Q: How does a binder grip a site where small, nonpolar helix residues lie among charged side chains and loops? The target is a DUF3168 domain-containing protein, and the binder is a nanobody, with each chain numbered sequentially.

Target: MKSPDVKAVVMAALRALDVRVVSSRPDDGTKRFVRVVGTGGPGRRERIMQVVQLTISAYDTSTGRAASLAADVDALIRKLPSDQASPVSSIVWATTPQELPDPDTGSPRSVATYQLTATCR

Starting binder: ELQLVESGGGLVQAGGSLTVSCAASGFTLSDYLTGWSRQAPGKERELVAYIIFSSITRYEDTVKGRFTISRDNAKNTLYLQMNSLKPEDTAMYYCARDKDLETDTWYWGQGTQVTVSG

Folding the sequences together gives this model.
Amino acid sequence: MKSPDVKAVVMAALRALDVRVVSSRPDDGTKRFVRVVGTGGPGRRERIMQVVQLTISAYDTSTGRAASLAADVDALIRKLPSDQASPVSSIVWATTPQELPDPDTGSPRSVATYQLTATCR
Amino acid sequence: ELQLVESGGGLVQAGGSLTVSCAASGFTLSDYLTGWSRQAPGKERELVAYIIFSSITRYEDTVKGRFTISRDNAKNTLYLQMNSLKPEDTAMYYCARDKDLETDTWYWGQGTQVTVSG
Repeated sequence: MKSPDVKAVVMAALRALDVRVVSSRPDDGTKRFVRVVGTGGPGRRERIMQVVQLTISAYDTSTGRAASLAADVDALIRKLPSDQASPVSSIVWATTPQELPDPDTGSPRSVATYQLTATCR
Repeated sequence: ELQLVESGGGLVQAGGSLTVSCAASGFTLSDYLTGWSRQAPGKERELVAYIIFSSITRYEDTVKGRFTISRDNAKNTLYLQMNSLKPEDTAMYYCARDKDLETDTWYWGQGTQVTVSG
């Protein structure tokens, strides 16, 4: 029985938004992108279910555009549990996307954190 | 090896309908984010429609309600049904597959031309 790579699954789904989806901030001048980072969670190694926490940051050229992208991300994440082929089974909790300019670059971004459950089989 | 072969393009009058197809080999369509992009002369390639898992879809705003993406898993074939076509839909339409993690690139087919005459 193999645990799904929930981060990879979510990143693949988010590419449907026609936006670059990354784990690390691009260094090639790209300003519109979504960054997905694993931020912990219980991560039980056992049996048939795992719980994963992902922080998802939406970047764009303005605060308003970043918030709009974050809303699109949020809507898509919330569809994952209802799709019968999706390994994501539920959203345990999630924050509302929050305006948080990137502390290193000042770039506009909106950030939300999602705790998800996934079926390991 | 991996192939994406588009077909079904052609000349159609404004207001008409057309379906383009993409036969995939070397991988199973339902395992990946797949879809259609288009490129008109002198313009950047743009998203048209994408599908992942069983039914999660995304459409570019100007085609919503007119275009429908679908997939026949038994034939490993992706479709784009285009209705109410407009001259601005004229473009080369490309079947696309999600990045290859090993090469970090998107796969594209050779494209099929759709020309909408006014």

A: It has to cover nonpolar surface while giving polar groups partners in place of water. Nothing here is measured: all structures and outcomes come from computational prediction.

Q: Suppose the binder gets L33D, in CDR1. Is binding predicted to drop?

A: Yes, it is predicted to drop sharply. Leu33 rests against the target's Arg15 and Ala16, and the mutant has no reliable pose. Aspartate might pair with arginine, but burying its charge beside alanine probably costs too much.

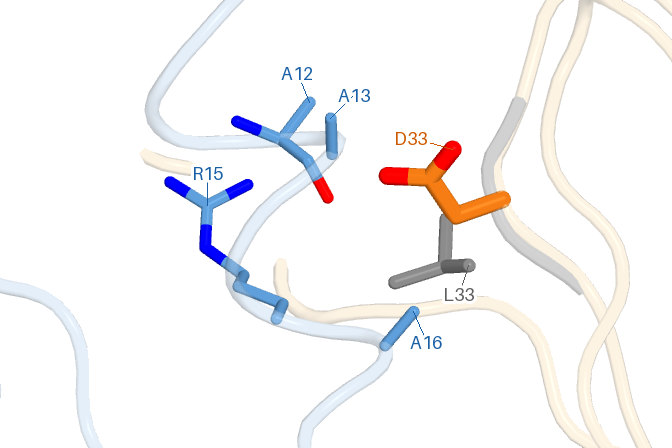
L33D overlaid on the earlier pose, with the old side chain gray, the new one orange, and target residues, including Arg15 and Ala16, blue. Here and below, any dashes link polar atoms that lie close in one sampled model; some don't hold up in repeat predictions, and the text doesn't count them.

Q: Does I52L, in CDR2, make a better binder than the start?

A: No, a far poorer one is predicted. Ile52 covers the target's Ala12 and Ala13, while the leucine version cannot be placed with confidence. The two are isomers, so shape presumably matters against this helix.

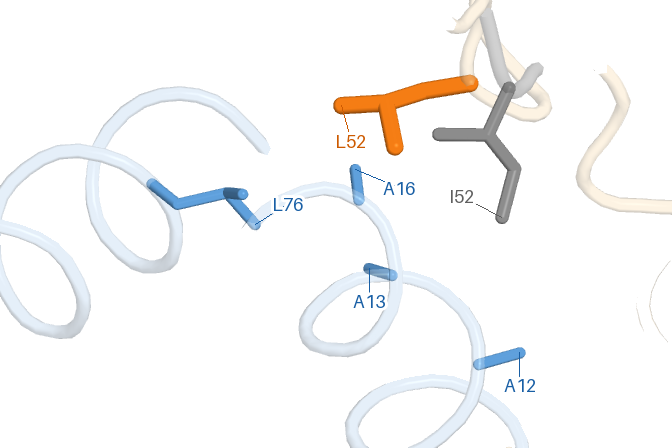
I52L overlaid on the earlier pose, near target Ala12, Ala13, Ala16 and Leu76.

Q: Is binding lower or higher after I56V, also in CDR2?

A: Lower, in the prediction. Ile56 touches the target's Lys79, Leu80 and Asp83. Valine is one carbon smaller and may fill that space less well, though its pose is uncertain.

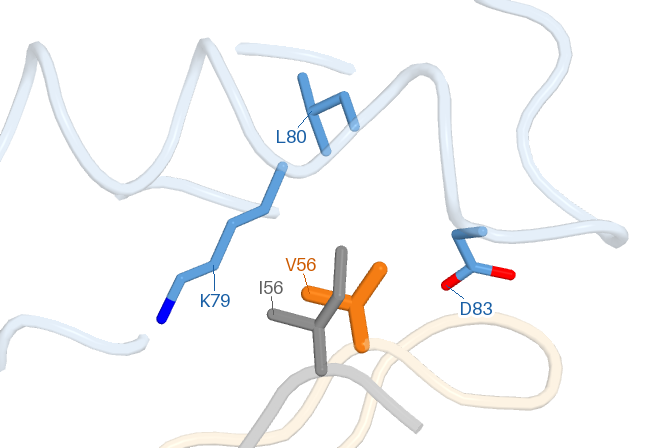
I56V beside target Lys79, Leu80 and Asp83.

Q: True or false: W106R, in CDR3, would outperform the start.

A: False, it is expected to underperform. Trp106 lies against the target's Arg15. No dependable pose emerges for the mutant, but replacing an aromatic ring with a positive charge could repel that arginine.

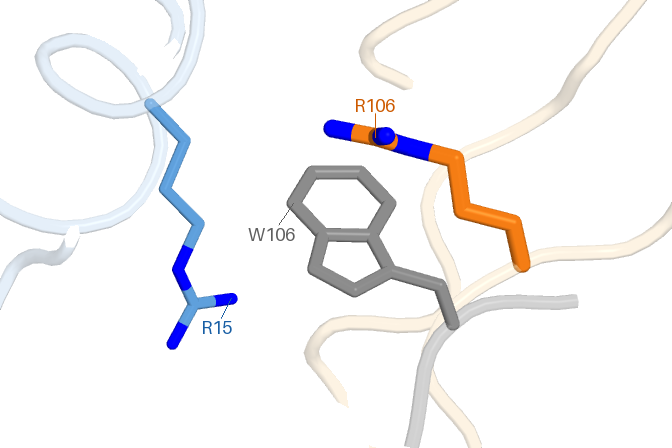
W106R beside target Arg15.

Q: Assume L33F is introduced. Does predicted binding fall?

A: No, it is predicted to stay level, so the start is retained. Phe33 touches the target's Ala12 instead of Arg15 and Ala16, which the binder's Leu101 picks up. Binder Ile52 trades Ala12 for Ala16, and binder Arg58 and Asp98 lose their salt bridges. Gains and losses may cancel.

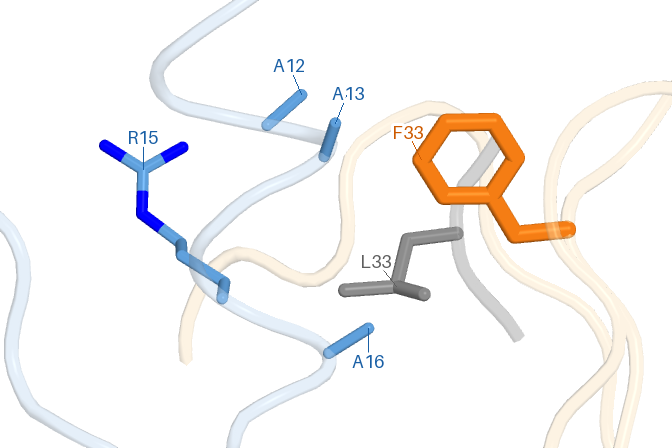
L33F near target Ala12, Ala13, Arg15 and Ala16.

Q: Is the CDR2 mutant S55T+R58N a better binder than the start?

A: Yes, it is predicted to be better, and both mutations carry forward. Thr55 keeps a backbone hydrogen bond to the target's Asp83 and adds another hydrogen bond to it. Asn58 gives up arginine's contact with target Leu17 and salt bridge to Asp72, but hydrogen-bonds to the backbone of Ala16. Binder Ile56 also gains target Leu76, and binder Leu101 gains Met11 and Ala12. Neither mutation can be credited alone.

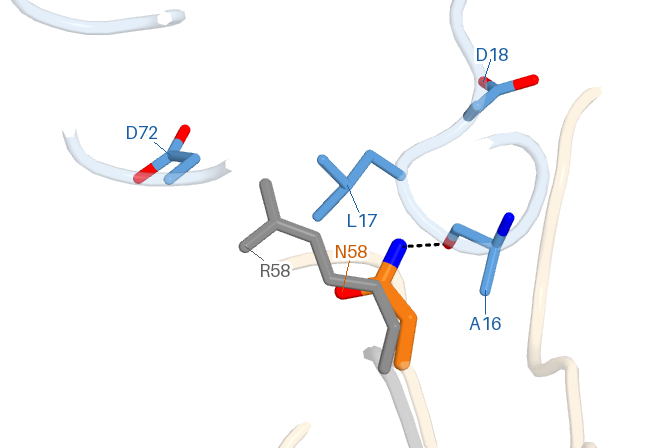
R58N near target Ala16, Leu17, Asp18 and Asp72.

Q: On that background, does L33I lower or raise binding?

A: It lowers predicted binding greatly, leaving no trustworthy pose. Leucine fits against the target's Arg15 and Ala16, and phenylalanine is tolerated in the starting design, so the trouble may be isoleucine's branch next to the backbone.

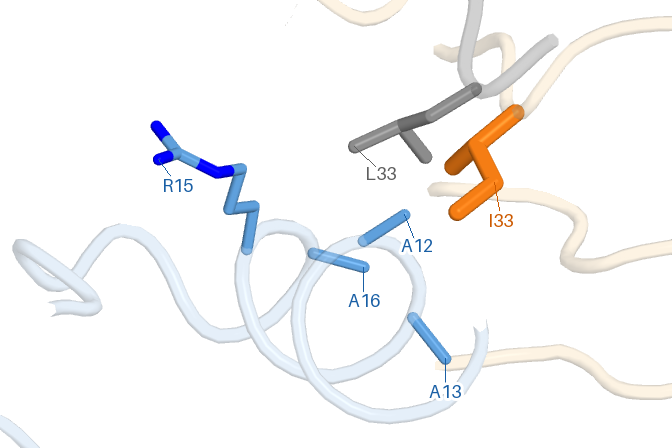
L33I near target Ala12, Ala13, Arg15 and Ala16.

Q: True or false: K99W, in CDR3, would beat the best design so far.

A: False, the prediction is a tie, and Lys99 stays. Either side chain only grazes the target's Arg15. A new contact between binder Asp104 and target Arg20 brings no evident benefit.

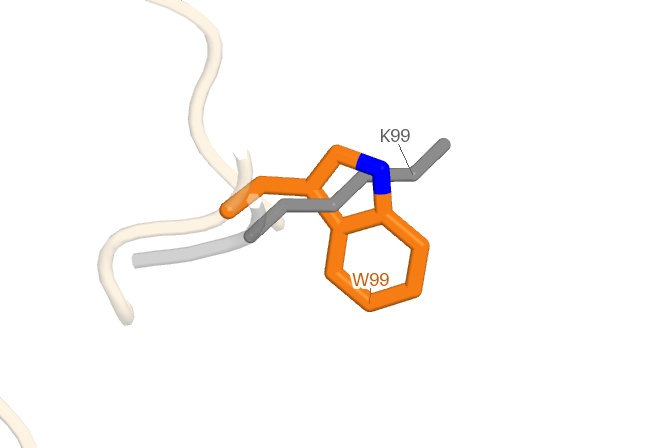
K99W, with no target residue close enough to draw.

Q: Suppose N58K is made. Is binding expected to weaken?

A: Yes, a large loss is predicted, with no settled pose. Lysine probably cannot reproduce asparagine's hydrogen bond to the target's Ala16 backbone. Charge alone is an unlikely explanation, since the start has arginine here.

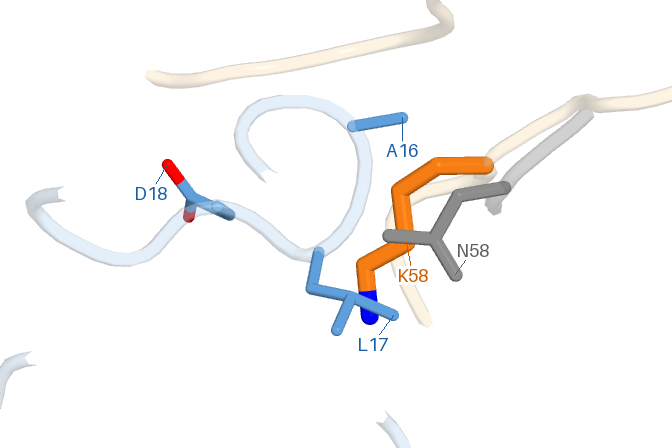
N58K near target Ala16, Leu17 and Asp18.

Q: Does D100N+D104N, in CDR3, bind better than the best design so far?

A: No, it is modelled as poorer. Binder position 100 loses its faint touch on the target's Arg15. Position 104 exchanges a salt bridge with Arg15 for a hydrogen bond and contact with target Arg20. Removing two negative charges near these arginines may weaken the attraction.

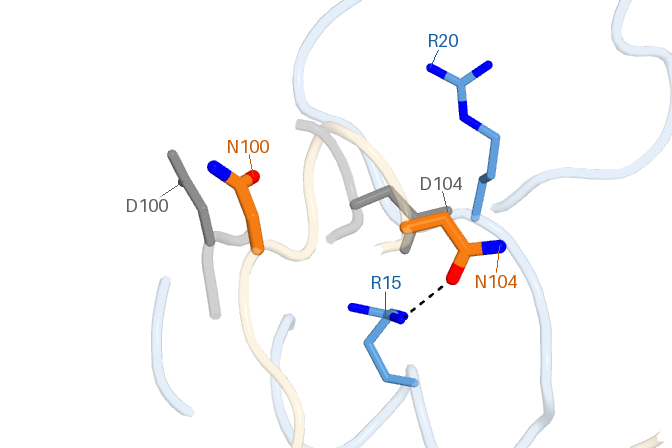
D100N+D104N near target Arg15 and Arg20.

Q: Is binding lower or higher with E102D, in the same loop?

A: Higher, by prediction, so it is kept. Glu102 brushes the target's Ser23, whereas the shorter Asp102 brushes Arg20, and binder Leu101 loses target Ala12. These small shifts do not explain the gain.

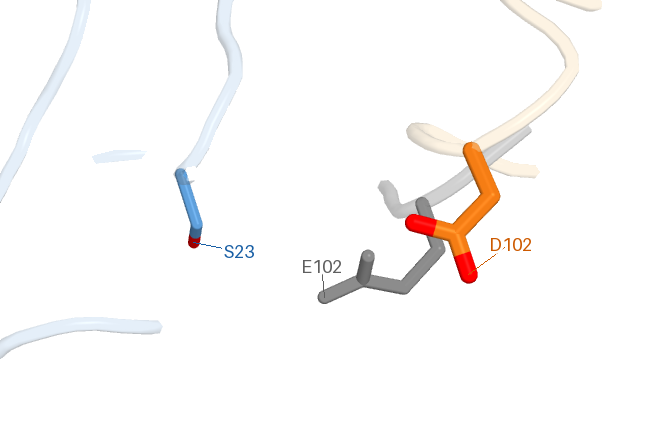
E102D near target Ser23.

Q: True or false: D31N+D100N would outperform this new design.

A: False, it is predicted to bind worse. Binder position 31, in CDR1, has no stable contact before or after. Asn100 gains a backbone hydrogen bond to the target's Arg15, but binder Ile56 loses its backbone hydrogen bond and packing with target Asp83, which may contribute.

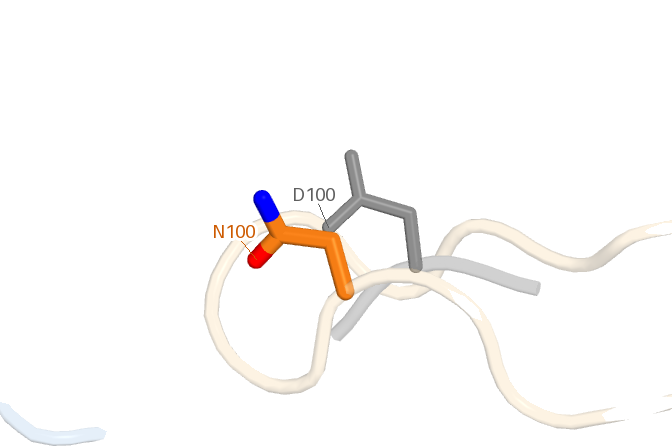
D100N from the D31N+D100N mutant, with no target residue close enough to draw.

Q: Assume D100N is introduced alone. Does predicted binding drop?

A: Yes, the predicted drop is steep. Aspartate and asparagine both only skim the target's Arg15, so the contacts offer no explanation.

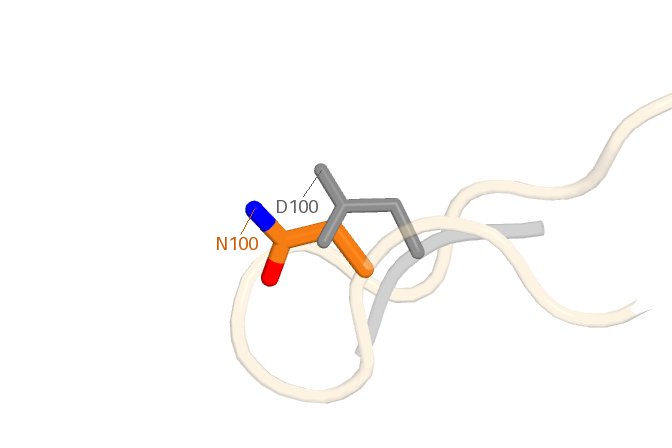
D100N alone, with no target residue close enough to draw.

Q: Is L29F+D100N a better binder than the best design so far?

A: Yes, it is computed to be better, and both mutations are kept. Position 29, in CDR1, makes no lasting target contact either way, and Asn100 only grazes the target's Ala12 and Arg15. Binder Tyr50 replaces framework Leu47 against target Asp18, while binder Ile56 again loses Asp83, so that loss need not be harmful. Since D100N alone fares badly, Phe29 makes the difference here, perhaps by reshaping the loops.

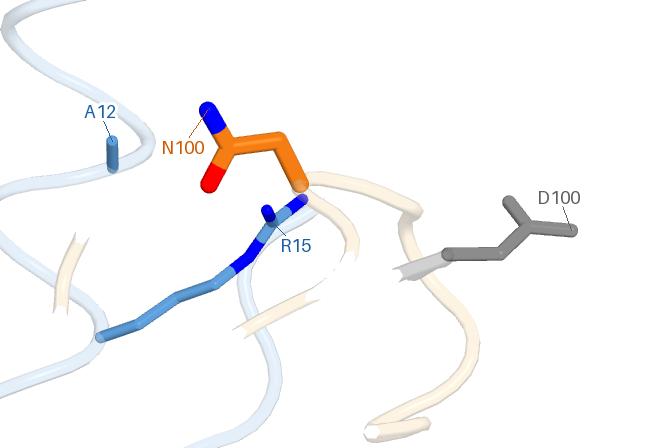
D100N near target Ala12 and Arg15, with the old binder overlaid on the new pose.

Q: Does adding D104I leave binding lower or higher?

A: Higher, the prediction says, and it carries forward. In this background Asp104 has no steady partner, whereas Ile104 lies against the target's Arg20, plausibly along its nonpolar stem. Binder Asn100 also gains a hydrogen bond to target Arg15.

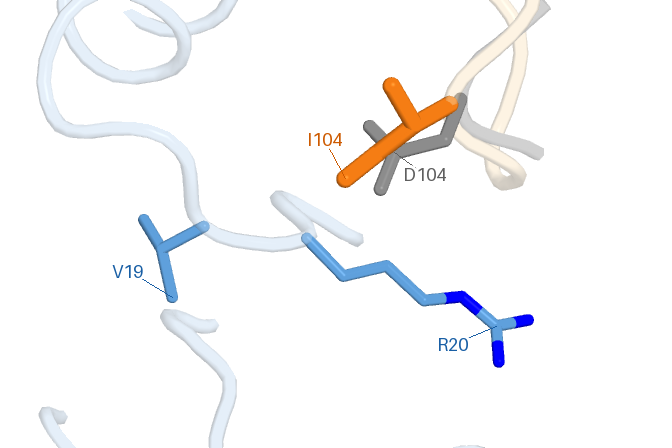
D104I near target Val19 and Arg20.

Q: True or false: S54L, in CDR2, would improve on that design.

A: False, it is expected to bind less well. Leu54 keeps the backbone hydrogen bond to the target's Asp83 and reaches Ala85, but loses serine's other bond to Asp83. Binder Asp102 also loses its backbone bond to target Arg20. The added packing apparently cannot repay those losses.

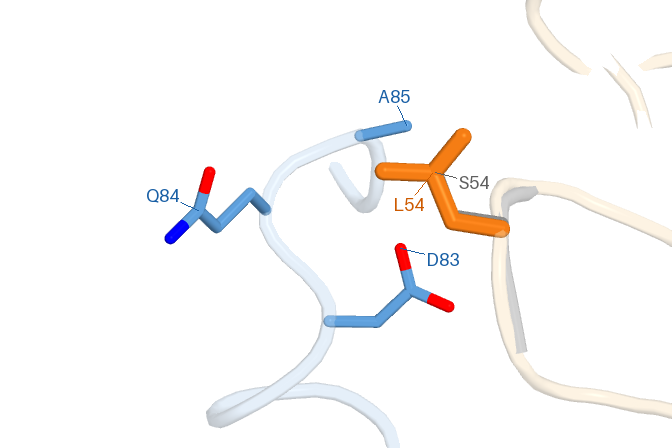
S54L near target Asp83, Gln84 and Ala85.

Q: Suppose D102E restores the glutamate. Is binding predicted to fall?

A: No, it is predicted to hold level, and Asp102 stays. Both residues make a backbone hydrogen bond to the target's Arg20 and touch Val22. Glutamate adds a bond to the backbone of target Ser23 without evident gain. The earlier preference for aspartate seems to depend on context.

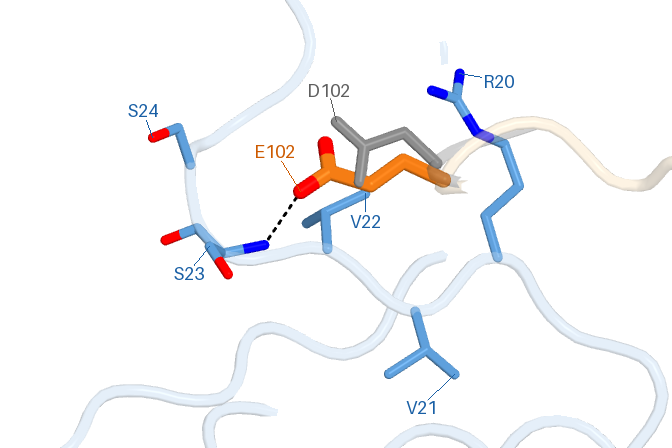
D102E near target Arg20, Val22 and Ser23.

Q: Which design comes out best overall?

A: The one with L29F+S55T+R58N+D100N+E102D+D104I, which has a confidently modelled interface and is predicted to bind far better than the start.

Final binder: ELQLVESGGGLVQAGGSLTVSCAASGFTFSDYLTGWSRQAPGKERELVAYIIFSTITNYEDTVKGRFTISRDNAKNTLYLQMNSLKPEDTAMYYCARDKNLDTITWYWGQGTQVTVSG

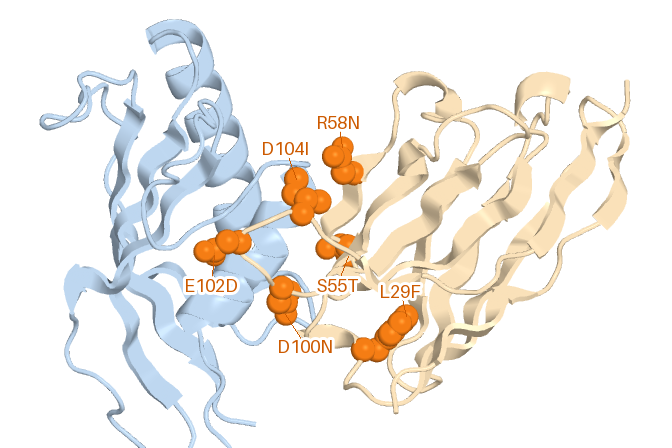
The final complex, with the target pale blue, the binder pale orange, and side chains that differ from the start as orange spheres.

Q: What does this target want from a binder?

A: The predictions favor closely fitted nonpolar side chains on its helices: binder Leu33 on Arg15 and Ala16, Ile52 on Ala12 and Ala13, and Ile56 on Leu76, Lys79 and Leu80. Binder Phe53, never varied, covers target Val9, Leu80 and the loop around Ala85.

Around that core they favor small polar residues, with binder Ser54 and Thr55 bonding to target Asp83, and Asn58 to the Ala16 backbone. In CDR3, Asp98 and Asn100 engage the target's Arg15, while Asp102 and Ile104 meet its Arg20. Binder Asp31 adds a salt bridge to target Arg121.

They disfavor aspartate or isoleucine at binder position 33, leucine at 52 or 54, valine at 56, lysine at 58 and arginine at 106. Asn100 is favored only in the company of Phe29, so judge each mutation in the design that will carry it.